# Fitting a nanobody to an Acetobacter peptidase C51 domain

How can a binder cover a patch of oily side chains while accommodating the charges around it? That is the problem posed by this peptidase C51 domain-containing protein from Acetobacter, where strands bearing valine, isoleucine and tyrosine meet glutamates, arginines and exposed loop backbone. The structures and binding effects described here are computed, not measured.

Target sequence: MYGRSSTPRKGDVLVFRSTRRLPSGHVSVVQQVKSARLVLVEHANWEPGRVTRSAPVEDVSAANDWTRVRVWWSPIRGMGKTIYPTYGFIEP

Starting nanobody: QVQLQESGGGLVQAGGSLRLSCAASGTLSSFLQVGWYRQAPGKERELVASIFSRGFLNYADSVKGRFTISRDNAKNTVYLQMNSLKPEDTAVYYCAVRLKSLLASLLNLKYWGQGTQVTVSS

The two are predicted to dock like this:
Amino acid sequence: MYGRSSTPRKGDVLVFRSTRRLPSGHVSVVQQVKSARLVLVEHANWEPGRVTRSAPVEDVSAANDWTRVRVWWSPIRGMGKTIYPTYGFIEP
Amino acid sequence: QVQLQESGGGLVQAGGSLRLSCAASGTLSSFLQVGWYRQAPGKERELVASIFSRGFLNYADSVKGRFTISRDNAKNTVYLQMNSLKPEDTAVYYCAVRLKSLLASLLNLKYWGQGTQVTVSS
Repeated sequence: MYGRSSTPRKGDVLVFRSTRRLPSGHVSVVQQVKSARLVLVEHANWEPGRVTRSAPVEDVSAANDWTRVRVWWSPIRGMGKTIYPTYGFIEP
Repeated sequence: QVQLQESGGGLVQAGGSLRLSCAASGTLSSFLQVGWYRQAPGKERELVASIFSRGFLNYADSVKGRFTISRDNAKNTVYLQMNSLKPEDTAVYYCAVRLKSLLASLLNLKYWGQGTQVTVSS
């Protein structure tokens, strides 16, 4: 199969859908699972030119399938308000 | 060292088809993601379609149902079959790969081909 999962594990890759806000898509690596709807990720270029470690990502999907998430945004020291669509997690 | 060579671009009438090829110097299984991107004049480079290492496929909404990405692991080649082409599909098409890595900085690096022009006339 395609190896997609709606259950995060350390080392999994969260795959963001391409959208007008993310025209080339984006990937994040799960560092830690905090709860059913919260993980910490490491990713590069969420803030251009930077590697962000231990960044919270919150699942806001109705089914808890990680298809809709909010991502930590450092300039406001909090979760960004934008909801990003994803394909969920894959094992690398 | 990753080397990528695109081919198959050209001039085609609206409604026509083209098949792009991307030959890679490495084994496709060593890549996390192989994809096709495009850049039209004055626009940002955007994802068109990609295959992840375990076979997951991902398409831009604008090409769903018209474009099909596929791979031939024996030839280390990824293809983009483009059907029902529209003038809006005119762009330089690039092949790119992400390598498998546990380091996010390396995982987010993409290695690019030189690009192949696709021009769809109305």

Numbering runs sequentially along each chain rather than following an antibody scheme. CDR1, CDR2 and CDR3 are the nanobody's variable loops. Every mutation is in the nanobody, and each mutant is made from, and compared with, the best design so far.

## L57->Q

L57 in CDR2 has no lasting contact with the target. What does a polar glutamine do here?

Prediction: The mutant is predicted to bind better, and Q57 is kept. It makes no lasting contact either, but neighboring F56 gains target I90, so the benefit may be indirect.

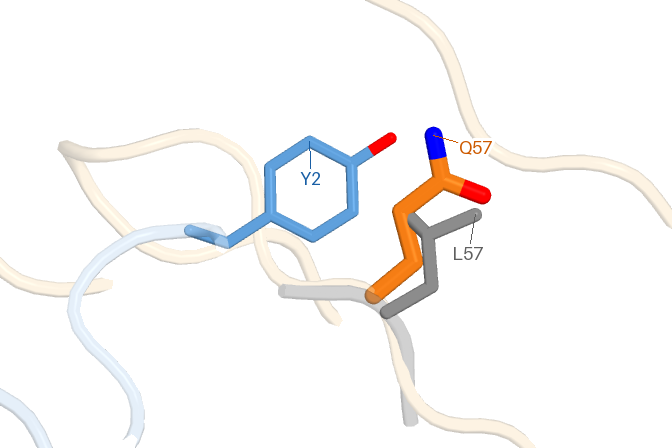
L57->Q near target Y2, with the old side chain gray, the new one orange and target residues blue. Each close-up shows one of several predicted models, with close polar atoms joined by dashes; some don't hold up in repeat predictions, and the text doesn't count them.

## N58->I

N58 in CDR2 rests against target Y87. How does a branched hydrocarbon compare with the amide?

Prediction: Isoleucine is predicted to boost binding and is carried forward. I58 still meets Y87, while F56 trades target I90 for Y2. A compact nonpolar group probably suits the tyrosine ring better.

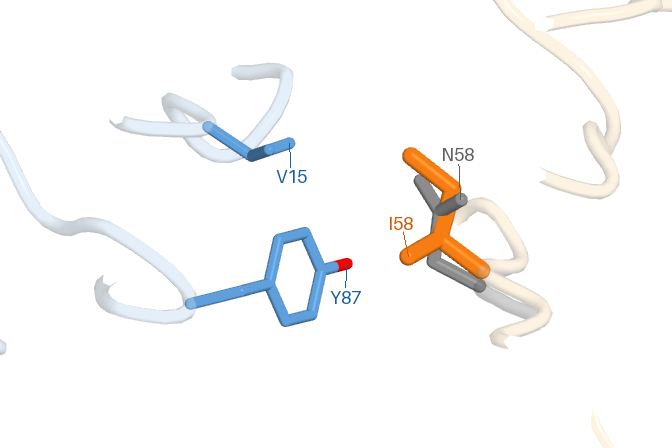
N58->I with target V15 and Y87.

## L102->H

L102 in CDR3 only grazes target G11 and V29. What follows from putting histidine there?

Prediction: This mutant is predicted to bind worse. H102 has no persistent contact, and F56 loses target Y2. The local contacts do not explain the decline.

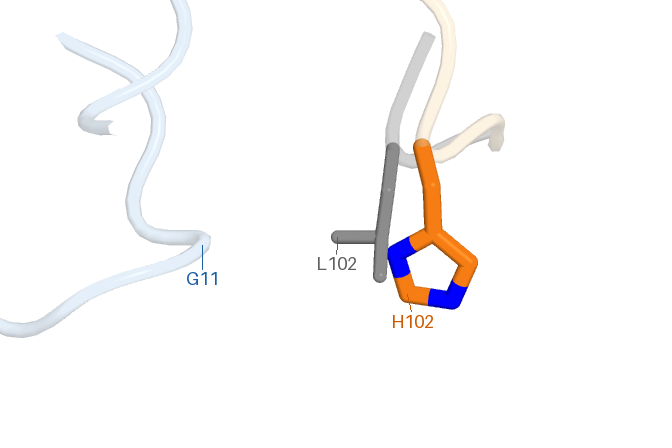
L102->H near target G11.

## L32->V

L32 in CDR1 lies against target V13 and P92. Does it matter if the side chain is a carbon shorter?

Prediction: Valine is predicted to diminish binding sharply. V32 keeps P92 but misses V13. F56 gains target I90, but L47 loses target S18, and R54 loses target Y2 and its hydrogen bond to target E91. Leucine's reach seems to help seat the interface.

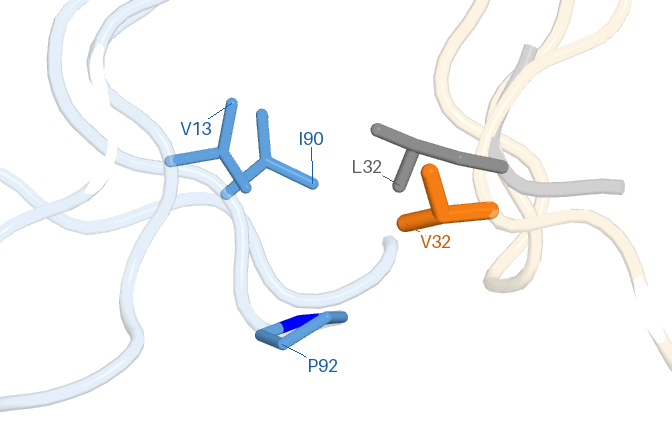
L32->V with target V13, I90 and P92.

## S105->L

S105 in CDR3 brushes target E42 and V51. What happens with a larger, oily residue?

Prediction: The mutant is predicted to bind far worse. L105 reaches target V29, but the nanobody shifts. CDR2 gains contacts around target Y2, G3 and I90, while framework residues Y37, E44 and R45 lose their hold on target P23 and S24. The added bulk appears to cost more than it earns.

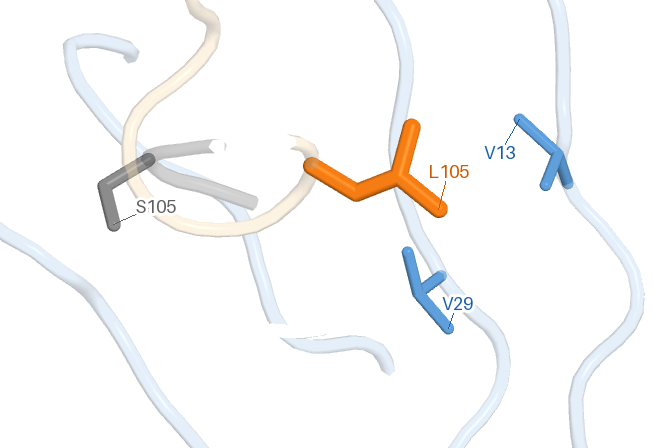
S105->L with target V13 and V29, the old binder laid onto the new pose.

## L103->Y

L103 in CDR3 makes no regular contact with the target at this stage. How does tyrosine fare?

Prediction: It is predicted to diminish binding greatly. Y103 finds no partner either. F56 gains target I90, but L47 loses target S18 and R54 loses target Y2. The rigid ring may disturb the loop, though the contacts leave the cause unclear.

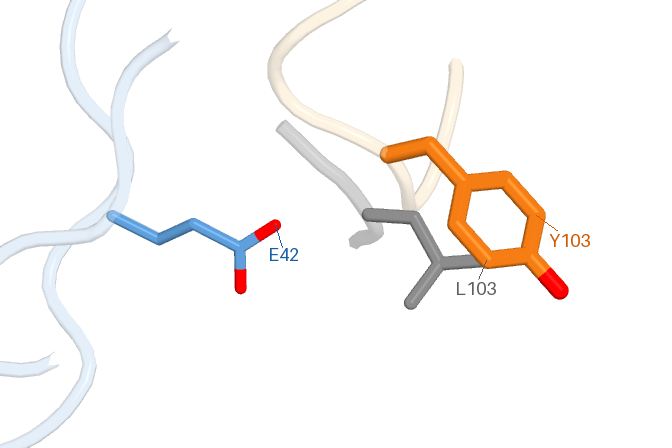
L103->Y near target E42.

## F56->M

F56 in CDR2 nestles against target Y2, R4 and Y87. Can a flexible hydrophobic chain stand in for the ring?

Prediction: The methionine mutant is predicted to bind worse. M56 keeps R4 but exchanges the tyrosines for target V15 and I90. A flat ring probably fits among those aromatic neighbors better.

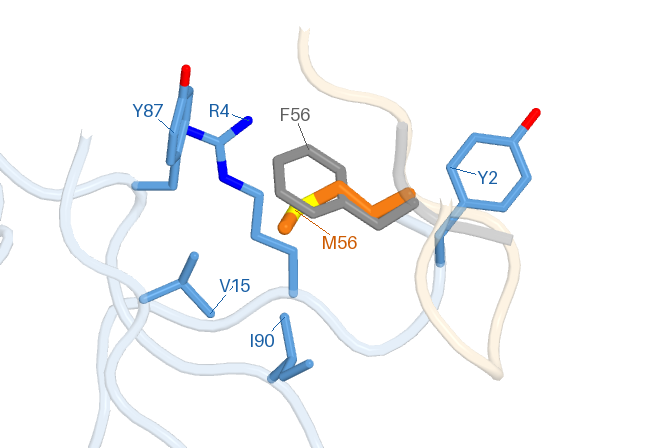
F56->M with target Y2, R4, V15, Y87 and I90.

## I58->F

I58 sits against target Y87. What does pairing that tyrosine with another ring do?

Prediction: Phenylalanine is predicted to diminish binding substantially. F58 touches Y87, but F56 loses it and picks up target G3 and I90, while E44 loses target P23. The larger residue seems to crowd its own neighbor away.

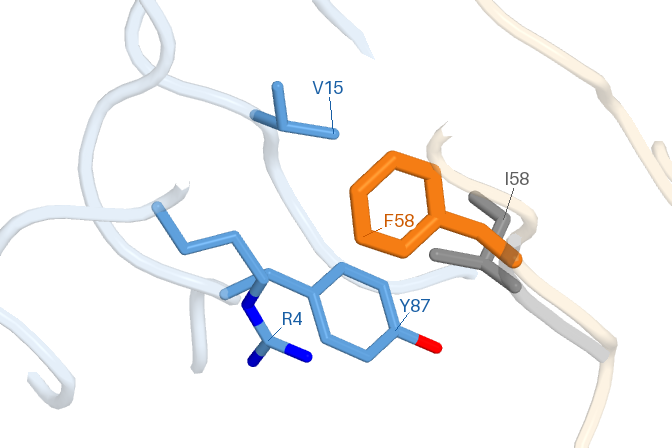
I58->F with target R4, V15 and Y87.

## F56->Y

F56 contacts target Y2, R4 and Y87. What difference does a hydroxyl on its ring make?

Prediction: This mutant is predicted to bind far worse, and its placement is too uncertain to assign contacts. The hydroxyl may lack room or a hydrogen-bonding partner.

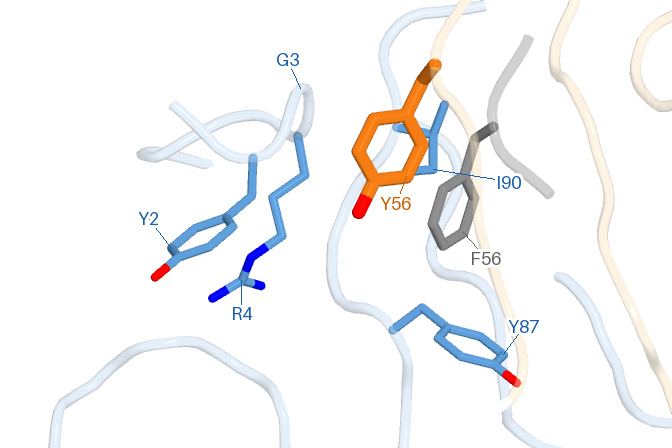
F56->Y with target Y2, G3, R4, Y87 and I90.

## L102->A

L102 lightly touches target G11 and V29. What if it is trimmed to a methyl group?

Prediction: The mutant is predicted to bind about as well, and it is not adopted. A102 has no lasting contact, which suggests that leucine's light touch contributes little.

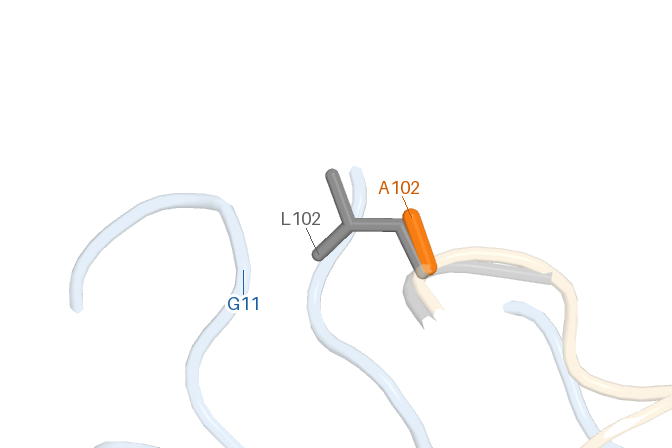
L102->A near target G11.

## R54->H

R54 in CDR2 leans on target Y2 and E91, forming a salt bridge with E91 and a hydrogen bond to its backbone. Can histidine fill this role?

Prediction: A large loss of binding is predicted. H54 touches Y2 and hydrogen-bonds to its backbone, but loses E91 entirely. Shorter and mostly uncharged, histidine is probably a poor partner for that glutamate.

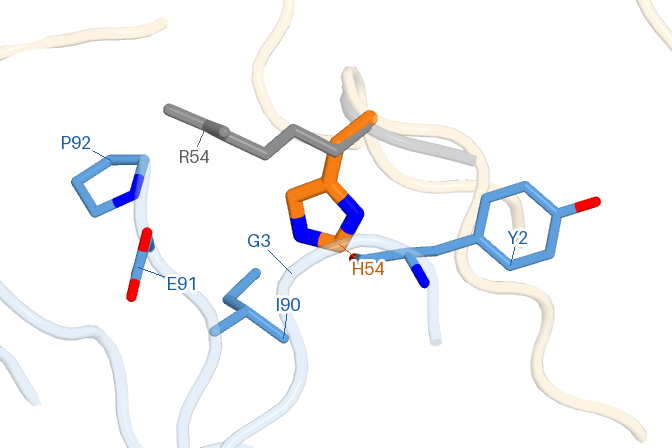
R54->H with target Y2, G3, I90, E91 and P92.

## L102->D

L102 still skims target G11 and V29. What does a negative charge do here?

Prediction: Aspartate is predicted to boost binding, and this mutant becomes the best design so far. D102 has no stable contact itself, but CDR3 repacks: L103 gains target V29 and E42, and L107 gains E42, while A104 leaves E42 and N108 leaves target A44. Since alanine brought no gain and histidine a loss, aspartate itself may favor this arrangement of the loop.

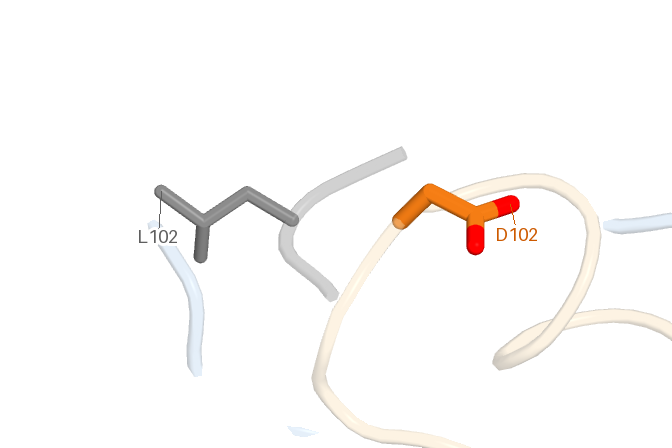
L102->D, with the old binder laid onto the new pose and no target residue close enough to draw.

## R98->Q

R98 in CDR3 lies along target V27. How does a shorter, neutral side chain do?

Prediction: The mutant is predicted to bind worse. Q98 only grazes V27, which F52 now touches. L107 loses target V29 and E42, and R54 loses its hydrogen bond to target E91. Arginine's long aliphatic stem may be what covers the valine.

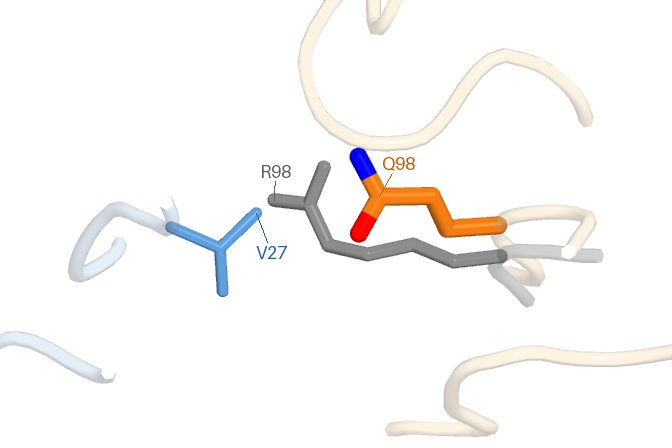
R98->Q with target V27.

## F56->S

The F56 ring meets target Y2, R4 and Y87. What happens with a small polar residue instead?

Prediction: Serine is predicted to diminish binding severely, and no reliable binding geometry emerges. It presumably leaves the ring's space unfilled. Together with methionine and tyrosine, this points to a need for both shape and nonpolar character.

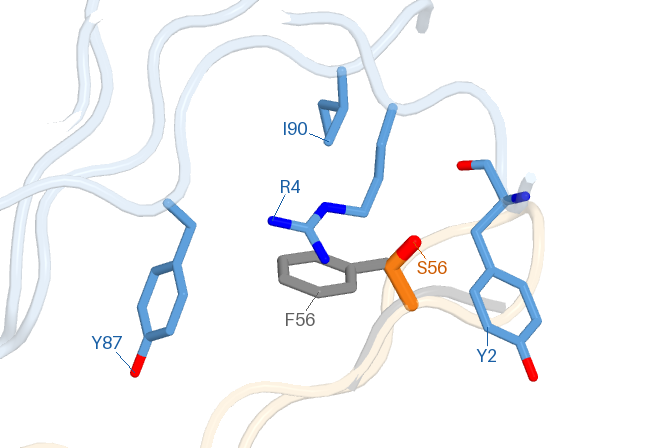
F56->S with target Y2, R4, Y87 and I90, the mutant laid onto the earlier design's pose.

## L103->R

L103 now rests on target V29 and E42. What does a positive charge beside that glutamate do?

Prediction: Binding is predicted to stay about the same, so L103 remains. R103 retains both contacts and adds a salt bridge to E42. The cost of stripping water from the charges may cancel the attraction.

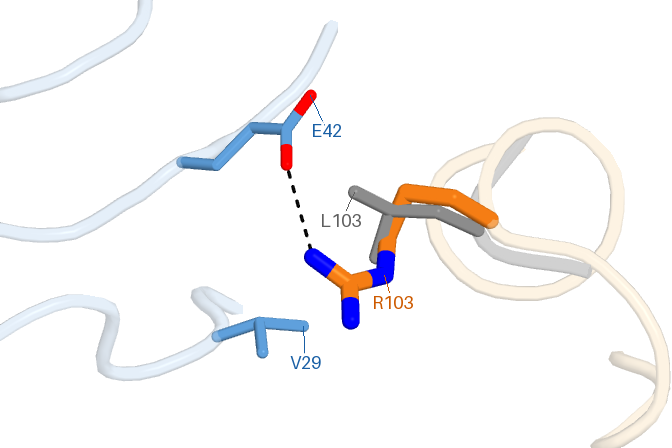
L103->R with target V29 and E42.

## R98->Y

R98 covers target V27. Can an aromatic ring do the same job?

Prediction: This mutant is predicted to bind much worse. Y98 touches V27, as does F52, but L103 loses target E42 and N108 loses its hydrogen bond to target N45. As with glutamine, other CDR3 contacts suffer, suggesting that arginine also supports the loop's position.

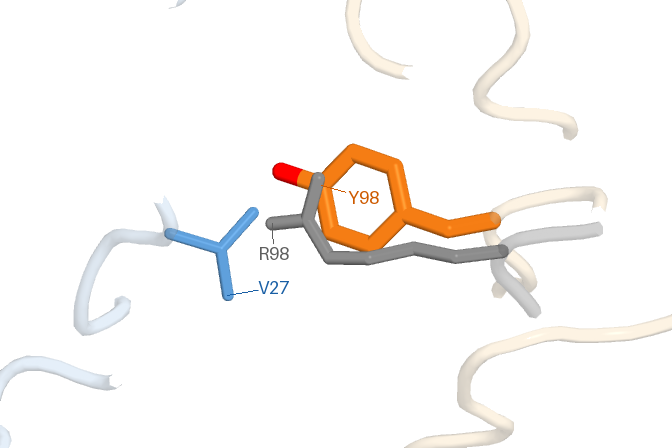
R98->Y with target V27.

## R54->K

R54 touches target Y2 and holds target E91 by a salt bridge and a backbone hydrogen bond. How does lysine compare?

Prediction: It is predicted to leave binding roughly unchanged, and R54 stays. K54 keeps Y2 and the salt bridge and adds target G3, but lacks the hydrogen bond. Set beside histidine, this suggests that a long, positive side chain is what matters.

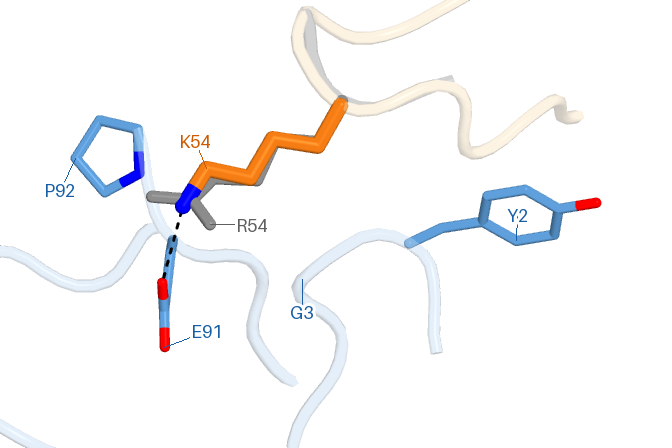
R54->K with target Y2, G3, E91 and P92.

## Y59->L

Y59 in CDR2 makes only glancing contact with target Y87. What changes with leucine?

Prediction: The mutant is predicted to bind about equally well and is not carried forward. L59 has no consistent contact, so the ring probably adds little to this interface.

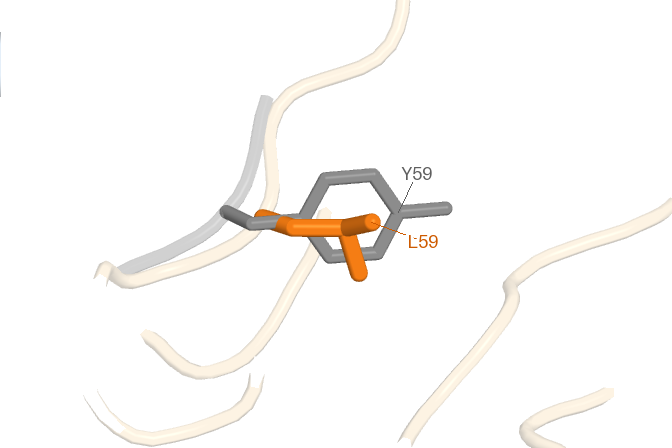
Y59->L, with no target residue close enough to draw.

## L107->T

L107 in CDR3 lies across target V29, E42 and H43. What does a smaller, more polar threonine do?

Prediction: Threonine is predicted to diminish binding. T107 merely brushes target A44, and L103 loses target E42. It seems too short to cover the same strand surface.

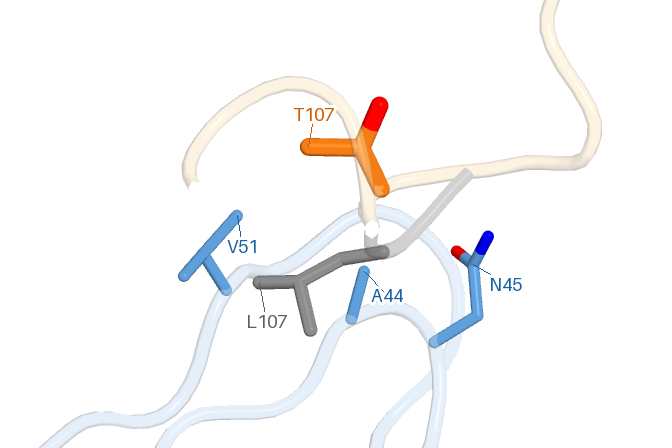
L107->T with target A44, N45 and V51, the old binder laid onto the new pose.

## What this target wants from a binder

The best design overall carries L57->Q/N58->I/L102->D. It is predicted to bind far better than the starting nanobody, with a confidently modelled interface.

Final sequence: QVQLQESGGGLVQAGGSLRLSCAASGTLSSFLQVGWYRQAPGKERELVASIFSRGFQIYADSVKGRFTISRDNAKNTVYLQMNSLKPEDTAVYYCAVRLKSDLASLLNLKYWGQGTQVTVSS

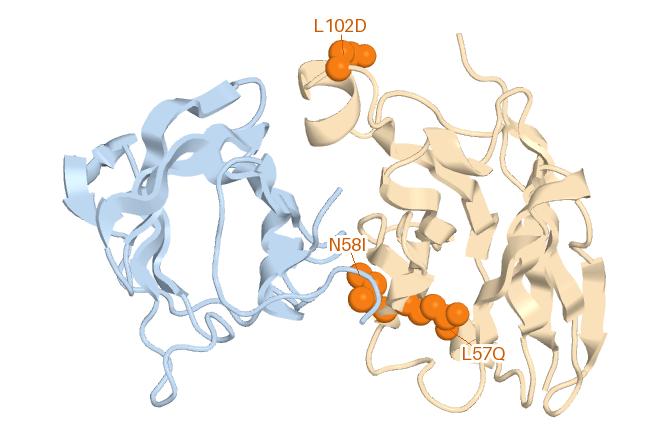
The whole final complex, with the target pale blue, the nanobody pale orange and side chains that differ from the start as orange spheres.

The predictions favor closely fitted hydrophobic residues in CDR1 and CDR2: L32 reaching target V13 and P92, F56 among target Y2, R4 and Y87, and compact I58 on target Y87. Position 54 calls for arginine or lysine to pair with target E91. In CDR3, they favor R98 over target V27, leucine or arginine at 103 against target V29 and E42, and L107 across target V29, E42 and H43. Polar Q57 and acidic D102 appear to help indirectly.

Other contacts were not probed by mutation. F52 covers target V15 and I90, framework residues Y37, R45, E46 and L47 hold the target loop around P23 and S24, and D61 forms a salt bridge with target R17.

The predictions argue against shortening L32 or L107, replacing F56 or R98, putting histidine at 54 or 102, and adding a ring at 58 or 103 or bulk at 105. A new contact is worth little if it displaces those around it.